Designing a nanobody against a yeast Sm domain-containing protein

A phenylalanine on a strand, followed by two aspartates, marks this site on an Sm domain-containing protein from Saccharomycetales. A nearby helix adds further charged side chains.

Target sequence: MSEEIVEQPILPLEIIDKSVGNKVKVLMTSDKEFYGKLIGFDDYVNMVLEDVVEIDNEGTKSDPVKKMLLNGGHVAMIIPDVVA

Starting nanobody (VHH) sequence: QVQLQESGGGLVQAGGSLRLSCAASGRTSSIRVMGWFRQAPGKEREFVAAIRIGSGATKYVDSVKGRFTISRDNSKNTVYLEMNSLKPEDTAVYYCGARTGYRLFLDPPEDYDYWGQGTQVTVSS

Folding the sequences together gives this model.
């Protein structure tokens, strides 16, 4: 739990910005999950992921995809998956 | 509302080093990305390196990887480009750019909102 308050407030898009370069899990409104390295995003939370694996409802993993653009309008949740 | 001032250019022999600086002033808290571009005579402006101000994440064009390093100071208002192992093909006017919004990629020059006047880097053989 990040109860340690940084010196300035964390805006919603800054949470995503801090994840650039790291692996994230993205849950879509369709219940599809994507696991990959976040390369970039925009103000509308469209995201480019790299080395992406899709995980279905049963936990089945797809073959990897080198690069994927996710439409921000269909994102339900972004989960940072970093080793700290 | 953002002004950028480059410094540190000059004449250097091949294999040498230079450090460019870009100081931002004005409404600097809105800056999300700062980057370096270069333009040689008769060529289009080329992406060199950029840094995300919040995260510190960086990107470089392949031709400068391992030789150039972009960094920022503690205030996040000044970025630096450390240029080592310089080659004659690095000769160009180097421009500092800044962006206030988020875009998918760091390298398109059309995504940068503010530009400095440029500083000349000349690498003699």
């Amino acid at each position: 739990m990040s109860e340690e308050i940084v010196e300035q407030p964390i805006l919603p898009l800054e949470i995503i910005d801090k994840s650039v370069g790291n692996k994230v899990k993205v849950l879509m409104t369709s219940d599809k999950e994507f696991y990959g390295k976040l390369i970039g995003f925009d103000d509308y939370v469209n995201m480019v992921l790299e080395d992406v694996v899709e995980i279905d409802n049963e936990g089945t993993k797809s073959d990897p995809v080198k690069k994927m653009l996710l439409n921000g309008g269909h994102v339900a949740m972004i989960i940072p998956d970093v080793v700290a | 509302q953002v002004q950028l001032q480059e410094s540190g250019g000059g004449l250097v022999q091949a294999g040498g080093s230079l450090r460019l600086s870009c100081a931002a002033s004005g409404r600097t808290s809105s800056i999300r990305v700062m980057g370096w571009f270069r333009q040689a005579p008769g060529k289009e402006r080329e992406f060199v390196a950029a840094i995300r101000i919040g995260s510190g994440a960086t990107k470089y064009v392949d031709s400068v990887k391992g030789r150039f390093t972009i960094s920022r100071d503690n205030s996040k208002n000044t970025v630096y480009l450390e240029m080592n192992s310089l080659k004659p093909e690095d000769t160009a006017v180097y421009y500092c750019g800044a962006r206030t919004g988020y875009r998918l990629f760091l390298d398109p020059p059309e995504d940068y909102d503010y530009w400095g006047q440029g500083t000349q880097v000349t690498v003699s053989s």

Every structure and outcome here reflects how a prediction model sees the interface, and none comes from a laboratory measurement. Numbering is sequential along each chain and follows no antibody scheme.

Initially, the binder's Arg32 in CDR1 forms a salt bridge with target Glu14. In CDR2, Arg52 pairs with target Asp17 and touches Val20, while Ser55 rests on Lys18. In CDR3, Tyr102 and Leu104 cover the area around target Phe41. Each round tests replacements in the baseline, the best binder so far.

1. Problem: What does L104I in CDR3 do? Solution: It is expected to help and becomes the baseline. Ile104 keeps leucine's contacts with target Phe41, Asp42, Asn46 and Val48, adding Gly40 and a backbone hydrogen bond with Phe41. Branching nearer the backbone may favor an extended shape that pairs with the target strand.

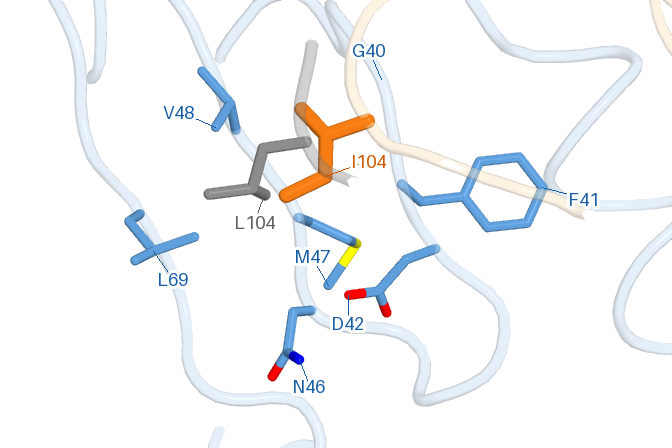
L104I, with the old side chain gray, the new one orange, and target residues including Gly40, Phe41 and Val48 blue. Here and below, any dashes link polar atoms that lie close in one sampled model; the discussion ignores those that don't recur across predictions.

2. Problem: How does Y102I in CDR3 fare? Solution: Predicted binding is far weaker, so Tyr102 stays. Tyrosine lies against target Leu13, Asp17, Phe41, Asp42 and Asp43, with backbone hydrogen bonds to Asp43. The variant has no reliable placement, perhaps because isoleucine cannot span helix and strand as the ring does.

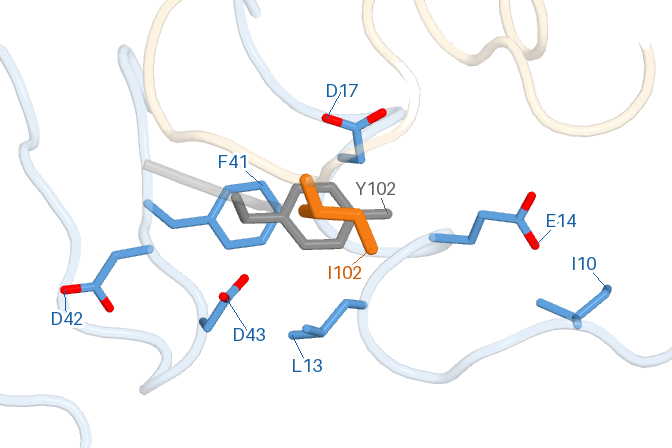
Y102I beside target Leu13, Asp17 and Phe41.

3. Problem: What follows from S55Y in CDR2? Solution: The modelled interaction gets much weaker, and the baseline stands. Ser55 sits against target Lys18 and Val20, whereas the variant cannot be placed with confidence. A bulky ring may not fit there.

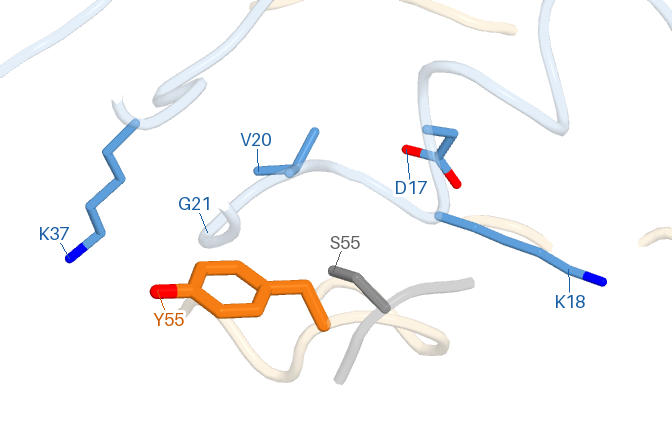
S55Y near target Lys18 and Val20.

4. Problem: What is the effect of R103G in CDR3? Solution: It is expected to hurt and is dropped. Gly103 gains a backbone hydrogen bond with target Phe41 but lacks arginine's salt bridge to Asp43. Binder Arg32 and Arg52 also lose their salt bridges and Tyr102 a backbone bond, although Gly54 gains one to target Asp17. Glycine's flexibility may unsettle the interface.

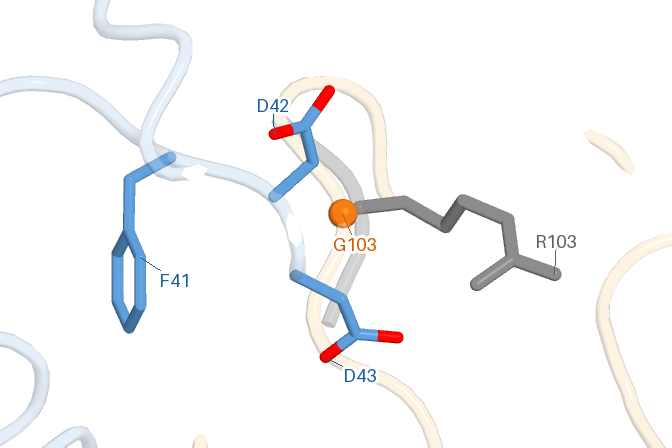
R103G with target Phe41, Asp42 and Asp43.

5. Problem: How does R32Y in CDR1 compare with the baseline? Solution: The variant is predicted to bind far worse, so Arg32 remains. Tyrosine cannot reproduce the salt bridge to target Glu14, and no dependable arrangement emerges. Lost charge or ring bulk could be responsible.

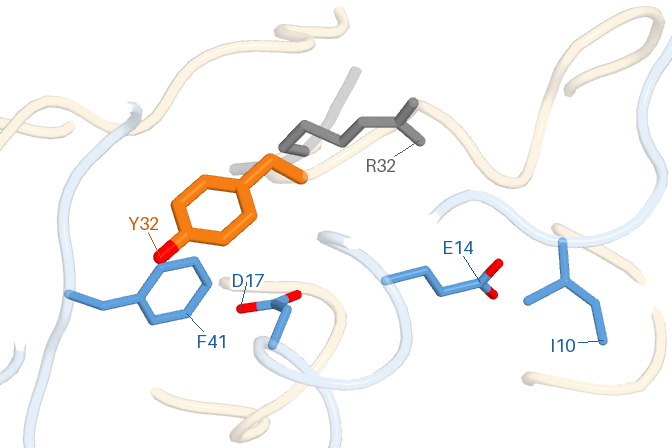
R32Y near target Glu14 and Asp17.

6. Problem: What about R32M at the same position? Solution: Predicted binding is again much weaker, and the replacement is discarded. Methionine is flexible like arginine but neutral, and the docking is uncertain. Together, these two rounds suggest that positive charge matters near target Glu14 and Asp17.

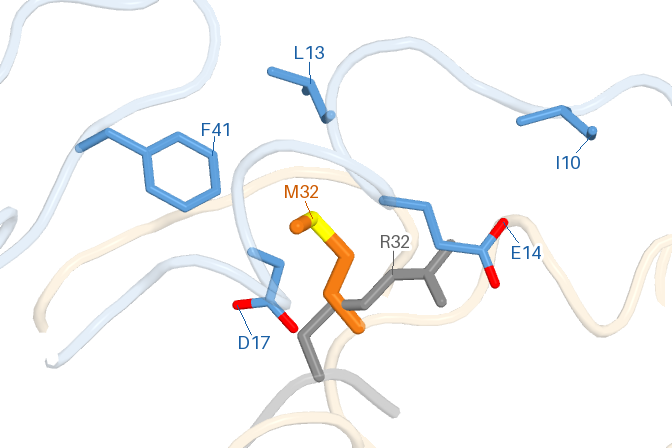
R32M beside target Leu13, Glu14 and Asp17.

7. Problem: What does F105S do in CDR3? Solution: The modelled interaction gets weaker, so Phe105 stays. Its ring only grazes target Val48, yet the serine variant has no trustworthy placement. That marginal contact does not explain the loss.

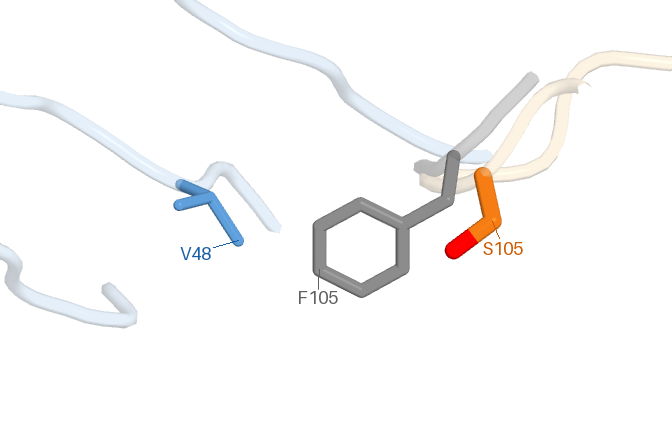
F105S with target Val48.

8. Problem: How does R103Y in CDR3 fare? Solution: It is predicted to bind worse and is set aside. Like glycine, tyrosine trades the salt bridge with target Asp43 for a backbone hydrogen bond with Phe41. A positive side chain seems better suited to this acidic neighborhood.

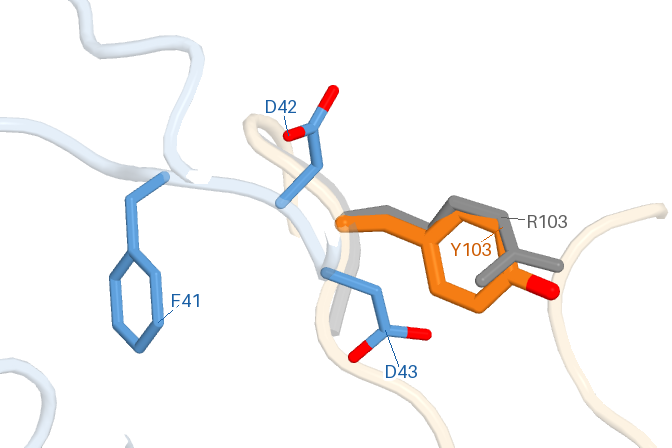
R103Y near target Phe41, Asp42 and Asp43.

9. Problem: What happens with I104F in CDR3? Solution: Predicted binding is far weaker, and Ile104 is retained. Isoleucine fits against target Gly40, Phe41, Asp42, Asn46 and Val48, while the variant finds no convincing position. Phenylalanine is also hydrophobic, so size or shape is the likely obstacle.

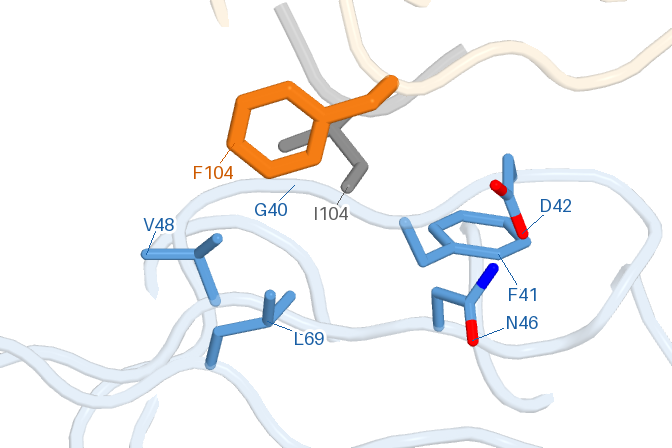
I104F among target Phe41, Asn46 and Val48.

10. Problem: What do I104V and F105N do together in CDR3? Solution: They are expected to hurt greatly, and neither is kept. Valine shortens the side chain facing target Phe41, and asparagine replaces the ring skimming Val48. The resulting complex is uncertain, and the two effects cannot be separated.

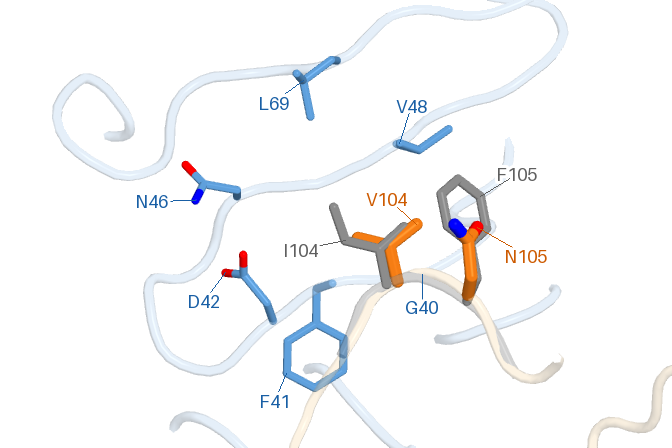
I104V and F105N laid onto the earlier design's pose, near target Phe41 and Val48.

11. Problem: How does I104Y in CDR3 turn out? Solution: The modelled interaction gets far weaker, leaving the baseline unchanged. No reliable arrangement replaces isoleucine's packing and backbone bond with target Phe41. As with phenylalanine, the ring is probably too bulky to lie close against the strand.

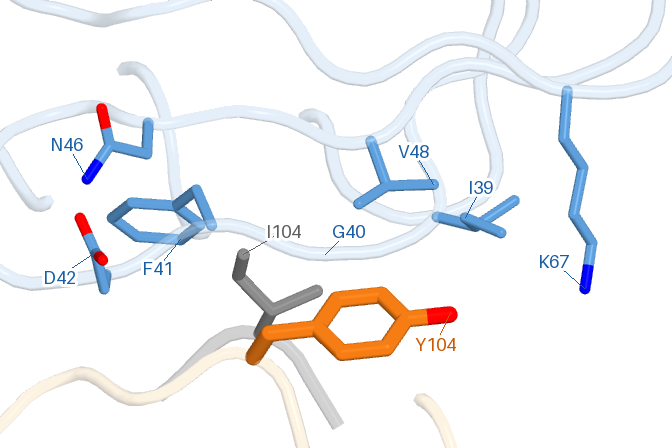
I104Y beside target Gly40, Phe41 and Val48.

12. Problem: What follows from R52H in CDR2? Solution: Predicted binding is stronger, and this becomes the baseline. His52 replaces the salt bridge to target Asp17 with a hydrogen bond and packing, and still touches Val20. Binder Arg103 gains a backbone bond with target Phe41 and Phe105 reaches target Ile39, while Tyr102 loses its bonds to Asp43. The compact histidine may let CDR3 settle along the strand.

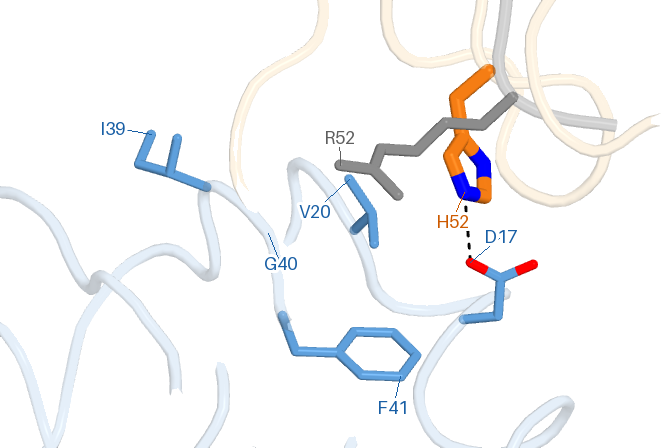
R52H with target Asp17, Val20 and Ile39.

13. Problem: What is the effect of Y102R in CDR3? Solution: The variant is predicted to bind much worse and is dropped. Arg102 still touches target Leu13, Phe41 and Asp42 and forms salt bridges with Asp17 and Asp43. However, binder His52 loses its hydrogen bond to Asp17, and Arg103 its links to Phe41 and Asp43. New charge pairs apparently cannot substitute for the aromatic ring.

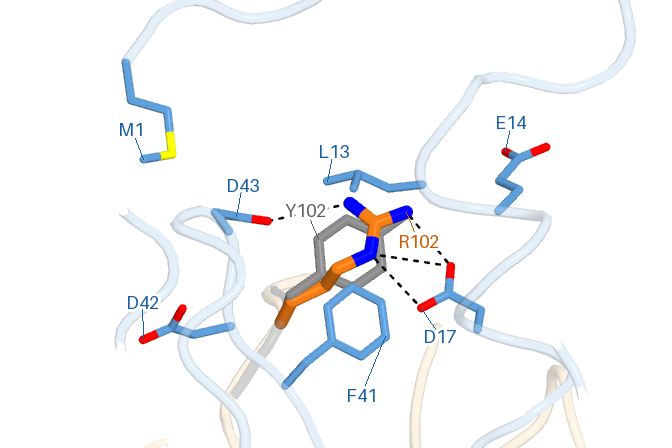
Y102R among target Asp17, Phe41 and Asp43.

14. Problem: How does H52Y in CDR2 fare? Solution: It is expected to hurt, so His52 stays. Tyr52 touches target Asp17 and Val20 without histidine's hydrogen bond. Binder Ser55 and Tyr102 gain hydrogen bonds to Asp17, and Tyr102 another with Asp43, but Ser55 and Ala57 lose hold of target Val20. The larger ring may displace CDR2.

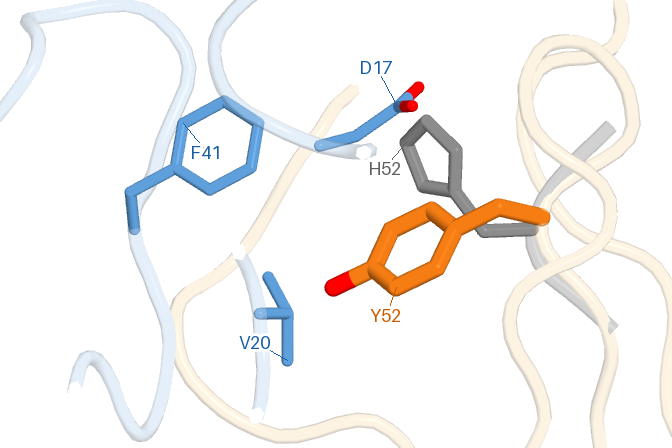
H52Y near target Asp17 and Val20, with the old binder laid onto the new pose.

15. Problem: What does G54S do in CDR2? Solution: Predicted binding is about the same, and the baseline keeps Gly54. Glycine only brushes target Lys18, whereas serine rests against it and hydrogen-bonds to Asp17's side chain and backbone. These bonds may merely repay the cost of displacing water.

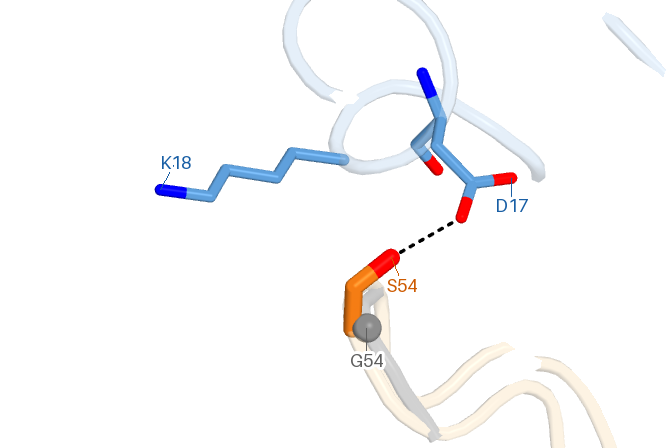
G54S beside target Asp17 and Lys18.

16. Problem: What comes of combining R32K in CDR1 with L106V in CDR3? Solution: The modelled interaction gets stronger, and both enter the baseline. Arg32 by now only skims target Glu14 and Asp17; Lys32 keeps the charge and grazes Asp17. Neither Leu106 nor Val106 steadily touches the target. Binder His52 loses its contacts with target Asp17, and Tyr102 its packing against Asp43. The contacts do not explain the gain, and neither replacement can be credited alone.

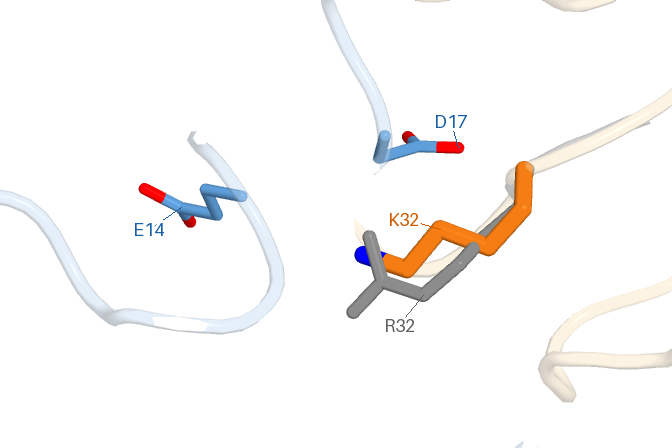
R32K near target Glu14 and Asp17.

17. Problem: How do R103V and I104Q fare together in CDR3? Solution: Predicted binding is far weaker, and both are discarded. Arg103 and Ile104 each make a backbone bond with target Phe41, but the variant cannot be positioned reliably. Losing the charge, putting a polar amide against target Val48, or both could be responsible.

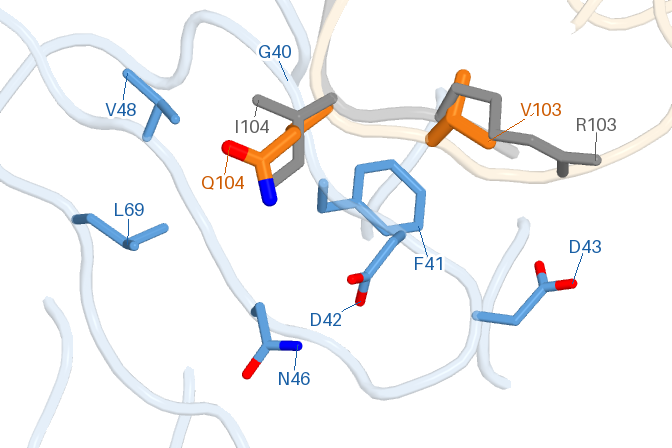
R103V and I104Q with target Phe41, Asp43 and Val48.

The best design overall comes from round 16 and carries R32K, R52H, L104I and L106V. It is predicted to bind far better than the start, with moderate confidence in the modelled interface.

Final sequence: QVQLQESGGGLVQAGGSLRLSCAASGRTSSIKVMGWFRQAPGKEREFVAAIHIGSGATKYVDSVKGRFTISRDNSKNTVYLEMNSLKPEDTAVYYCGARTGYRIFVDPPEDYDYWGQGTQVTVSS

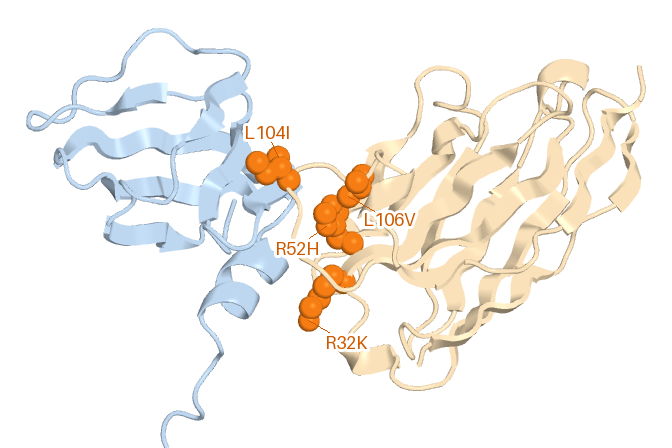
The final complex, with the target pale blue, the binder pale orange, and side chains that differ from the start as orange spheres.

Against this target, the predictions favor a CDR3 that lies along Phe41, with binder positions 103 and 104 bonding to its backbone. They prefer tyrosine at 102 to cover target Leu13, Asp17, Phe41 and Asp42, arginine at 103, and isoleucine at 104 against the surface that includes Gly40, Asn46 and Val48. In CDR2, they favor the compact His52, Ser55 and Ala57 around target Val20. A positive residue at binder position 32 and phenylalanine at 105 appear worth keeping despite their slight contacts.

The predictions disfavor tyrosine at 52 or 55, aromatic rings at 104, removal of the ring at 102, and the neutral replacements tried at 32 and 103. Extra hydrogen bonds or salt bridges alone do not ensure stronger predicted binding.